The target is a DUF2185 domain-containing protein from Pseudomonadota, and the sequence used here may be just one domain of it.

Target sequence: MLWKFEDPQNVAVFVNRRAIQDGGWIARVVHDDDDGAWQFHAHGSEEVDEKDIMILSLRNIVKKDSTIMQLADLPYGWHAWRETKSSPWKRGKRV

The binding site spans strands bearing the target's F14 and I53 to S57, together with neighbouring helices and loops. Around this largely nonpolar stretch lie the target's acidic D32, D34, D35 and E50, basic R17, K51, R59 and K63, and polar N10, Q39 and N60.

The binder is a nanobody, numbered sequentially along its chain rather than by an antibody convention.

Starting sequence: EVQLVESGGGLVQPGGSLRLSCAASGRTSILNSMGWFRQAPGQEREFVALIQLDIDFTDYSDSAKGRFTISRDNAKNTVYLQMNSLKPEDTGVYFCAAQDADNYKKFYWGQGTQVTVSS

Folding the sequences together gives this model.
């Protein structure tokens, strides 16, 4: 797989466990403007329980969902979202 | 309010093995995950391995996968890193880290244990 992120493959990222547990999928991606951290969130919940947020390598996230590589150029302070697992990613600047 | 103490580092020949331990004390019920990072001189601290404390889930960096195994002993609040097939590039200070369950960007860090792999 050709790696497109500026971040190293082994960089630690934040993921809502519900996005990677059985039946889950990544519905929203955030590239934080203050520290450049990546966050990966599940469909359905506006409220995030911080106990659900865990750390994974960015490579493992891309292995679980290869469409994440399409977001390698997502700028600091932007986010991406999709309505279904098969929908194209939409992106915009966070408000 | 959480303290992490690493042990098990040392000098080993290439191809050798070491087992690192990280004992957590204090308010350990507030921890979500524990893991290992390492730092070589002149390098940034890098992720090595992670274990979740409330579900059966582990993750590894590419350099660790297949050679290192993270495990835990809940009765002792201790996490282990079994490092096999060690290479000179594994040399560095290995830090235990623990993630706060209520503030996912807050981490508690140990003081580190030195691992040196040289012929």
């Amino acid at each position: 797989m050709l790696w497109k992120f500026e971040d190293p493959q082994n960089v630690a990222v934040f993921v809502n466990r519900r996005a990677i547990q059985d039946g889950g999928w990544i519905a929203r991606v955030v590239h934080d403007d203050d520290d450049g951290a990546w966050q990966f969130h599940a469909h359905g919940s506006e409220e995030v329980d911080e106990k659900d947020i865990m750390i994974l390598s960015l490579r493992n996230i891309v292995k679980k969902d290869s469409t994440i590589m399409q977001l390698a150029d997502l700028p600091y302070g932007w986010h991406a979202w999709r309505e279904t697992k098969s929908s194209p990613w939409k992106r915009g600047k966070r408000v | 309010e959480v303290q992490l103490v690493e042990s098990g580092g040392g000098l080993v020949q290439p191809g050798g093995s070491l087992r690192l331990s990280c004992a957590a004390s204090g308010r350990t019920s507030i921890l979500n995950s524990m893991g290992w990072f390492r730092q070589a001189p002149g390098q940034e601290r890098e992720f090595v391995a992670l274990i979740q404390l409330d579900i059966d889930f582990t993750d590894y960096s590419d350099s660790a996968k297949g050679r290192f195994t993270i495990s835990r002993d809940n009765a002792k609040n201790t996490v282990y890193l079994q490092m096999n097939s060690l290479k000179p590039e594994d040399t560095g200070v290995y830090f235990c880290a623990a993630q706060d369950a209520d503030n996912y960007k807050k981490f508690y860090w140990g003081q580190g244990t030195q691992v040196t792999v040289s012929s």

Each variant is built on the best design so far, called the template, and compared with it. All structures and outcomes are computed predictions, with no binding measured.

## Variant 1: Y104→F

With Y104→F in the binder's CDR3, the design ranks higher. The tyrosine packs against the target's F14, E50 and I53 and hydrogen bonds to Q39. Phenylalanine gives up that bond but packs against Q39 as well, and keeps a backbone hydrogen bond to E50. The ring therefore seems to matter more than the hydroxyl, although contacts also shift elsewhere: the binder's Q52 gains a hydrogen bond to the target's R17, while binder D59 loses one to the backbone of target S57. F104 enters the template.

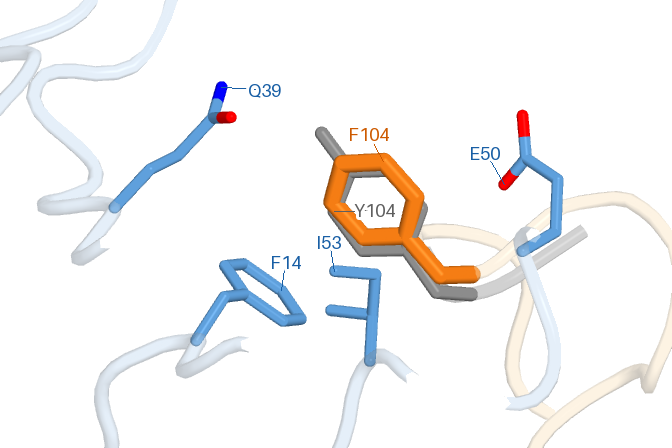
Y104→F beside the target's F14, Q39, E50 and I53, with the old side chain in gray, the new one in orange and target residues in blue. In every panel, a dashed line is a polar contact in that particular model; the text counts only contacts that most of the models share.

## Variant 2: D59→L

Predicted binding is far weaker after D59→L in CDR2. The aspartate lies against the target's L56 and hydrogen bonds to N60. Leucine is similar in size but cannot make that bond, a plausible reason why the model no longer finds a reliable binding mode. D59 stays.

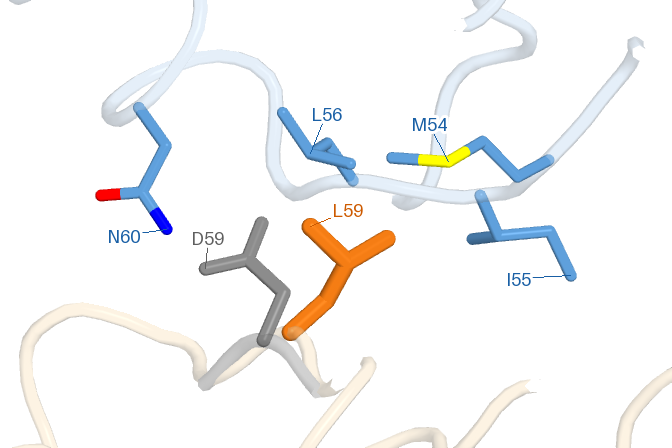
D59→L laid onto the template's pose, near the target's M54, I55, L56 and N60.

## Variant 3: N32→Y

The CDR1 mutation N32→Y ranks far lower. Asparagine rests against the target's K51 and hydrogen bonds to its backbone. The tyrosine variant cannot be placed with confidence, perhaps because a bulky ring cannot stand in for a short amide so near the target's main chain. The template is unchanged.

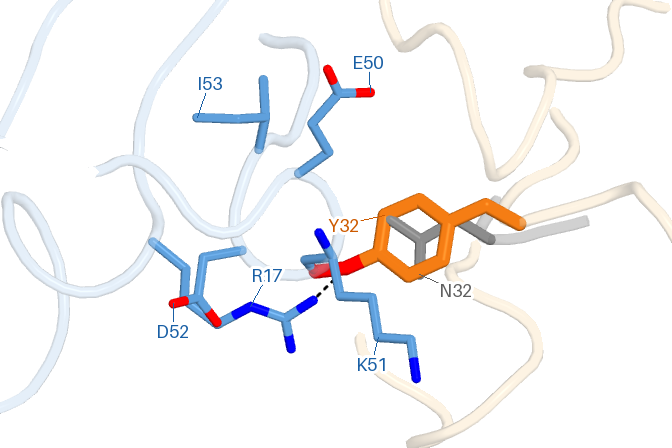
N32→Y with the target's R17, E50, K51, D52 and I53.

## Variant 4: Q99→W/F104→S

Two CDR3 mutations, Q99→W/F104→S, make predicted binding much weaker. In the template, Q99 hydrogen bonds to the backbone of the target's I53, and F104 sits among target F14, Q39, E50 and I53. Tryptophan adds bulk at the first position and serine removes the ring at the second. Either could explain why no dependable complex emerges, and both are dropped.

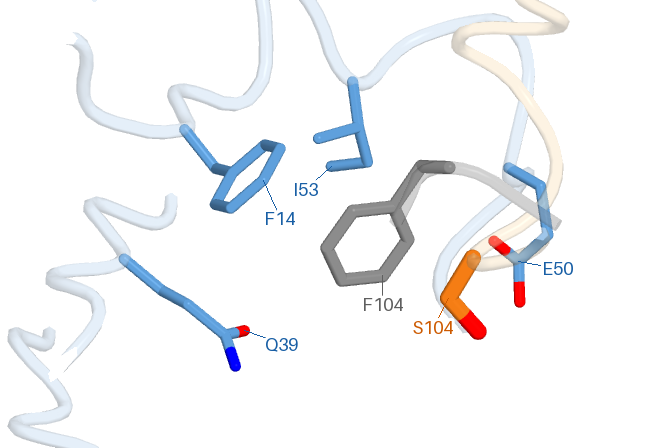
F104→S laid onto the template's pose, among the target's F14, Q39, E50 and I53.

## Variant 5: F104→P

F104→P ranks far below the template, and its position on the target becomes uncertain. Proline lacks the reach of phenylalanine toward the target's F14 and I53. It also restricts the backbone and has no amide hydrogen, which may disturb the main-chain hydrogen bond to the target's E50. F104 is retained.

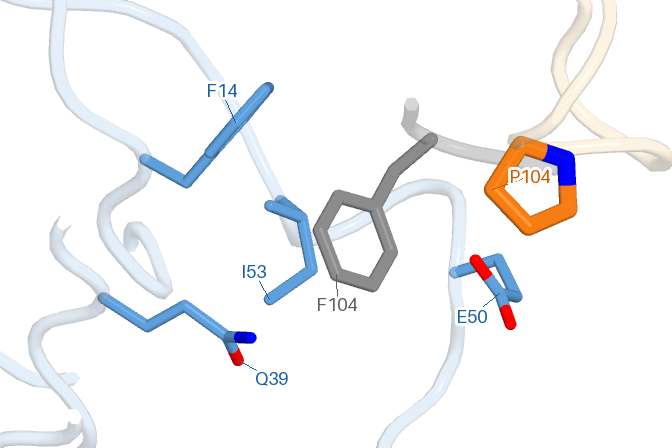
F104→P laid onto the template's pose, with the target's F14, Q39, E50 and I53.

## Variant 6: F104→L

For F104→L, predicted binding is much weaker, with no convincing docked arrangement. Leucine preserves hydrophobicity and an ordinary backbone, so these alone are evidently insufficient. The space among the target's F14, Q39, E50 and I53 appears to need a broad, flat ring. The template keeps its phenylalanine.

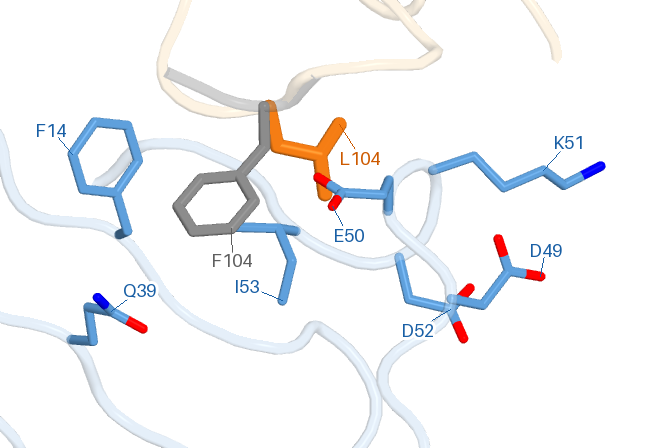
F104→L laid onto the template's pose, near the target's F14, Q39 and D49 to I53.

## Variant 7: I55→V/F107→N

Combining I55→V in CDR2 with F107→N in CDR3 gives a design that ranks far lower. The binder's I55 leans on the target's R17, while F107 covers the target's F14 and I55. Valine shortens the first side chain, and asparagine brings a polar amide to a nonpolar surface. No trustworthy complex is obtained, and the effects cannot be separated. Neither mutation is kept.

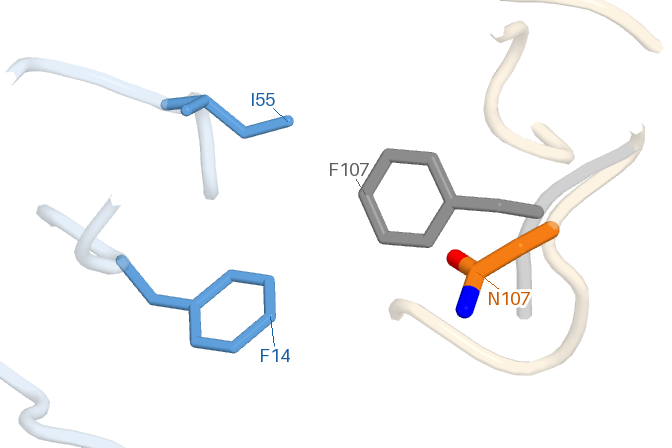
F107→N laid onto the template's pose, beside the target's F14 and I55.

## Variant 8: A101→L/F107→L

Predicted binding is stronger with A101→L/F107→L, both in CDR3. Alanine only grazes the target's E50 and K51, whereas L101 packs against K51, whose long hydrocarbon stem can suit a nonpolar partner. Position 107 moves the other way, from packing on the target's F14 and I55 to merely brushing I55. Elsewhere, binder D59 regains its hydrogen bond to the backbone of target S57. This comparison cannot divide the credit, and both leucines join the template.

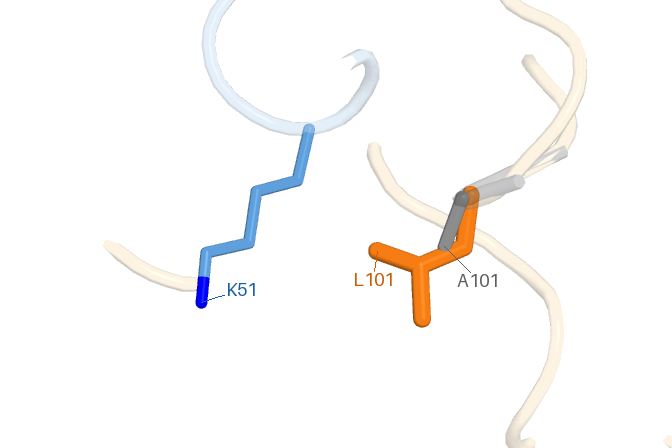
A101→L next to the target's K51.

## Variant 9: L101→E/F104→Y

The pair L101→E/F104→Y ranks much lower and yields no reliable pose. It alters both the leucine lying on the target's K51 and the ring beside target F14 and I53. Glutamate might pair with K51, but it also brings negative charge near the target's E50. Since tyrosine docked in the starting design, the glutamate is the likelier cause, though it is not tested alone. The template stands.

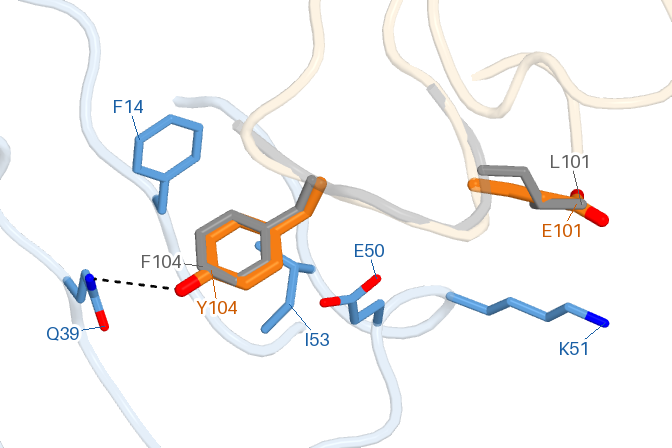
L101→E/F104→Y with the target's F14, Q39, E50, K51 and I53.

## Variant 10: L50→F

L50→F in CDR2 makes predicted binding far stronger. Both leucine and phenylalanine pack against the target's I55, so the partner alone does not explain the change. New packing appears elsewhere, between binder N32 and target K51, binder F47 and target L56, and binder D59 and target N60. The larger ring may fill the space over the target's I55 more completely and help its neighbours settle. F50 is carried forward.

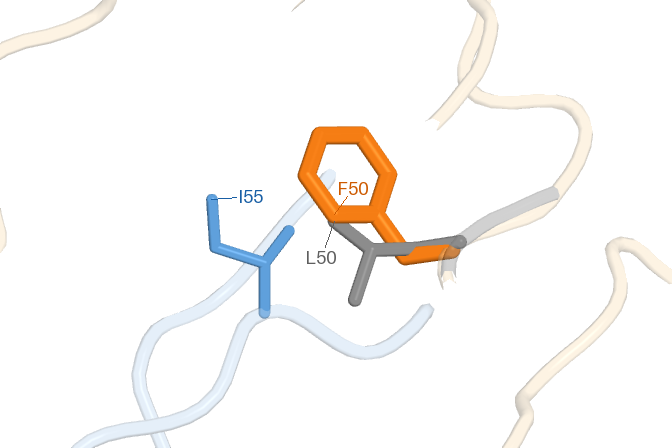
L50→F against the target's I55.

## Variant 11: F50→Y/K105→L

With F50→Y in CDR2 and K105→L in CDR3, the design ranks far lower, and the model cannot settle on a complex. The template's K105 lies along the target's F14 and forms salt bridges with D32, D34 and D35. Leucine cannot complement that acidic cluster, while tyrosine at 50 adds a hydroxyl near the target's nonpolar I55. Either change could be responsible, and neither is adopted.

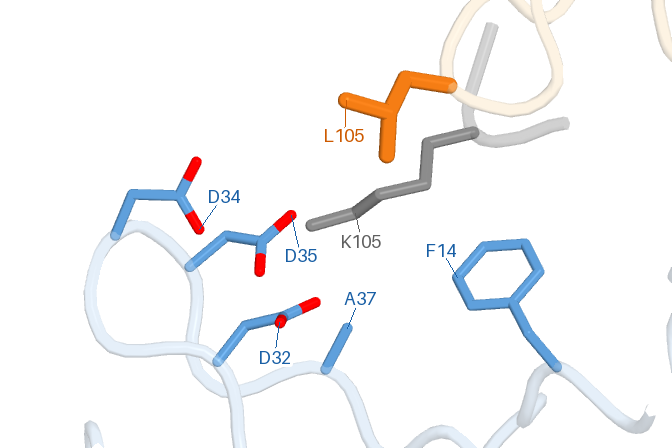
K105→L laid onto the template's pose, near the target's F14, D32, D34, D35 and A37.

## Variant 12: F104→W

Predicted binding is weaker for F104→W. Tryptophan still packs against the target's F14, Q39, E50 and I53, but the backbone hydrogen bond to E50 disappears. The larger ring system probably fits only by displacing the loop a little. F104 remains.

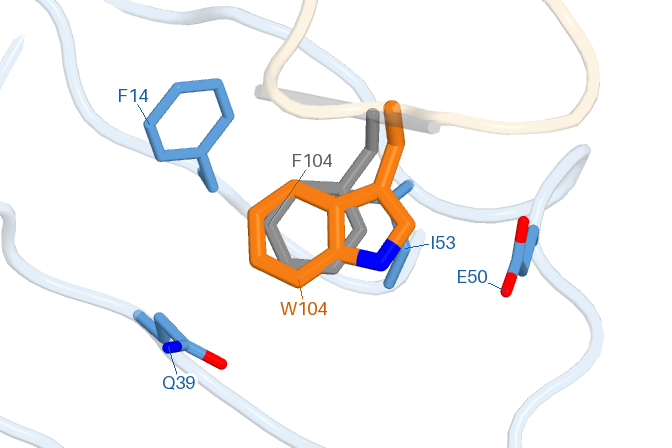
F104→W among the target's F14, Q39, E50 and I53.

## Variant 13: L107→F

Restoring phenylalanine with L107→F leaves the ranking about the same. The ring again packs on the target's F14 and I55, where leucine scarcely reaches I55, yet the added contact brings no clear benefit. This suggests that A101→L supplied the gain in variant 8, although the template has since changed at position 50. L107 stays.

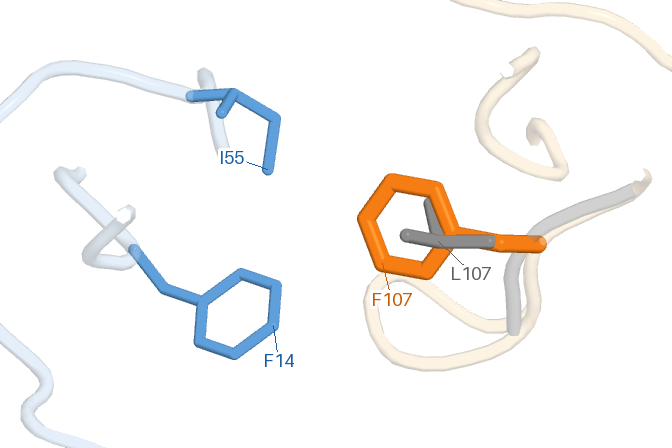
L107→F beside the target's F14 and I55.

## Variant 14: Q99→N

Q99→N in CDR3 ranks lower. Glutamine packs on the target's I55 and hydrogen bonds to the backbone of I53. Asparagine keeps the packing but loses the bond, presumably because it is one methylene too short. A backbone hydrogen bond from binder D62 to target N10 is also lost. The template retains Q99.

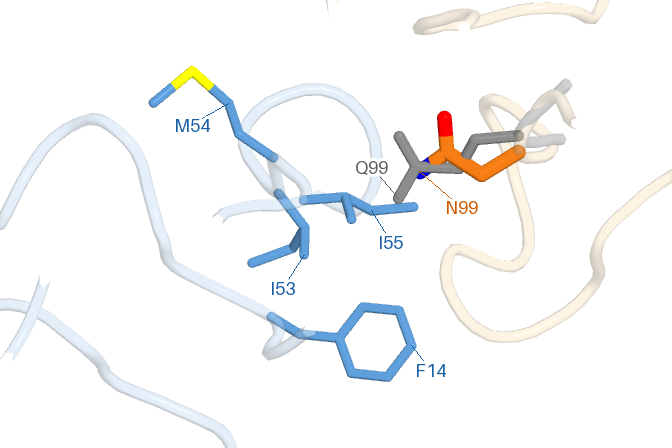
Q99→N with the target's F14, I53, M54 and I55.

## Variant 15: D54→E

Lengthening a CDR2 side chain with D54→E weakens predicted binding. Aspartate forms a salt bridge with the target's R17, whereas glutamate, despite its identical charge, holds no steady contact. A new backbone hydrogen bond between binder F47 and target N10 does not make up the difference. The placement of the charge appears to matter, and D54 is kept.

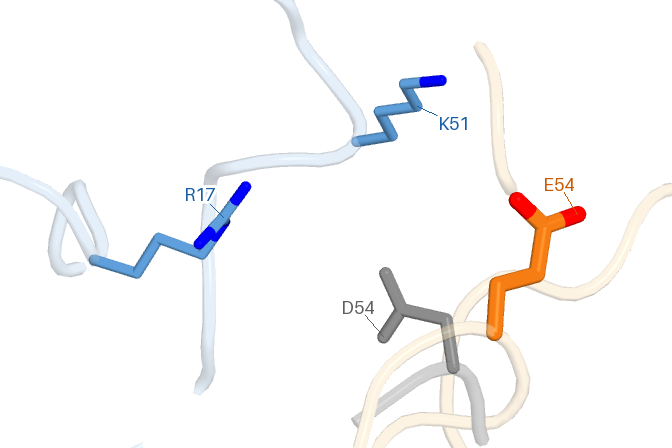
D54→E near the target's R17 and K51.

## Variant 16: D59→Q/N103→Y

Predicted binding is far weaker with D59→Q in CDR2 and N103→Y in CDR3, and no credible pose results. D59 packs on the target's L56 and N60 and hydrogen bonds to N60 and the S57 backbone, while N103 hardly touches the target's E50. Disturbing the aspartate's network would agree with variant 2, but the added bulk at 103 may contribute too. Both mutations are discarded.

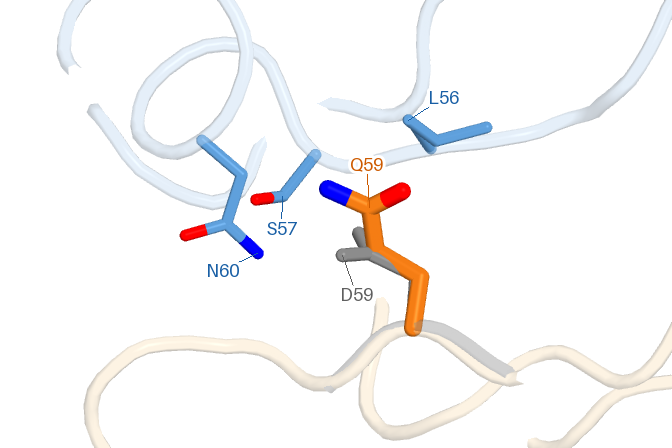
D59→Q laid onto the template's pose, with the target's L56, S57 and N60.

## The resulting design

The best design overall is variant 10, which carries L50→F/A101→L/Y104→F/F107→L. It ranks far higher than the start, and its interface is predicted with confidence.

Final sequence: EVQLVESGGGLVQPGGSLRLSCAASGRTSILNSMGWFRQAPGQEREFVAFIQLDIDFTDYSDSAKGRFTISRDNAKNTVYLQMNSLKPEDTGVYFCAAQDLDNFKKLYWGQGTQVTVSS

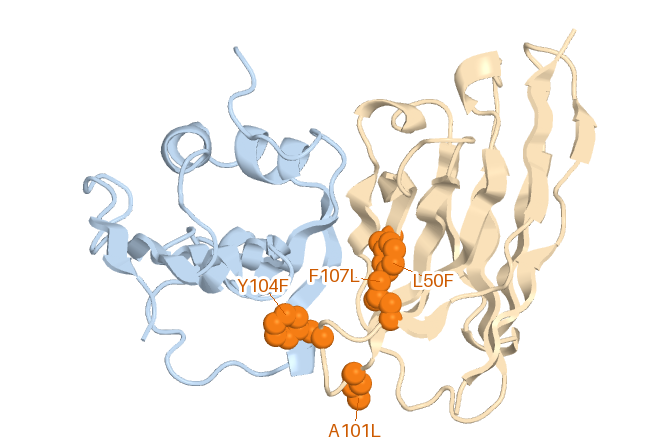
The whole final complex, with the target in pale blue, the binder in pale orange and side chains that differ from the start as orange spheres.

## What this target wants

The predictions favor nonpolar side chains of the right shape at the centre of the site. Phenylalanine at binder position 50 suits the target's I55, and phenylalanine at 104 suits the space beside target F14 and I53. The binder's F47 and F57 extend this packing over the target's M54 to S57, though neither was varied. Leucine at 101 fits against the target's K51, and 107 accepts leucine or phenylalanine.

Around that core, the predictions favor precisely placed polar groups. Binder N32 and Q99 reach the target's backbone at K51 and I53, D54 pairs with target R17, and D59 bonds to target S57 and N60. Binder K105 meets the acidic cluster of target D32, D34 and D35, and D62 pairs with target R59 and K63, although neither binder residue was tested alone.

The changes to avoid, on these predictions, are a non-aromatic or oversized residue at binder position 104, a bulky ring at 32, a hydrophobic replacement at 59, a shorter amide at 99 and a longer acid at 54. Glutamate at 101, tyrosine at 50, leucine at 105 and asparagine at 107 also call for caution, but each ranked lower only alongside another mutation.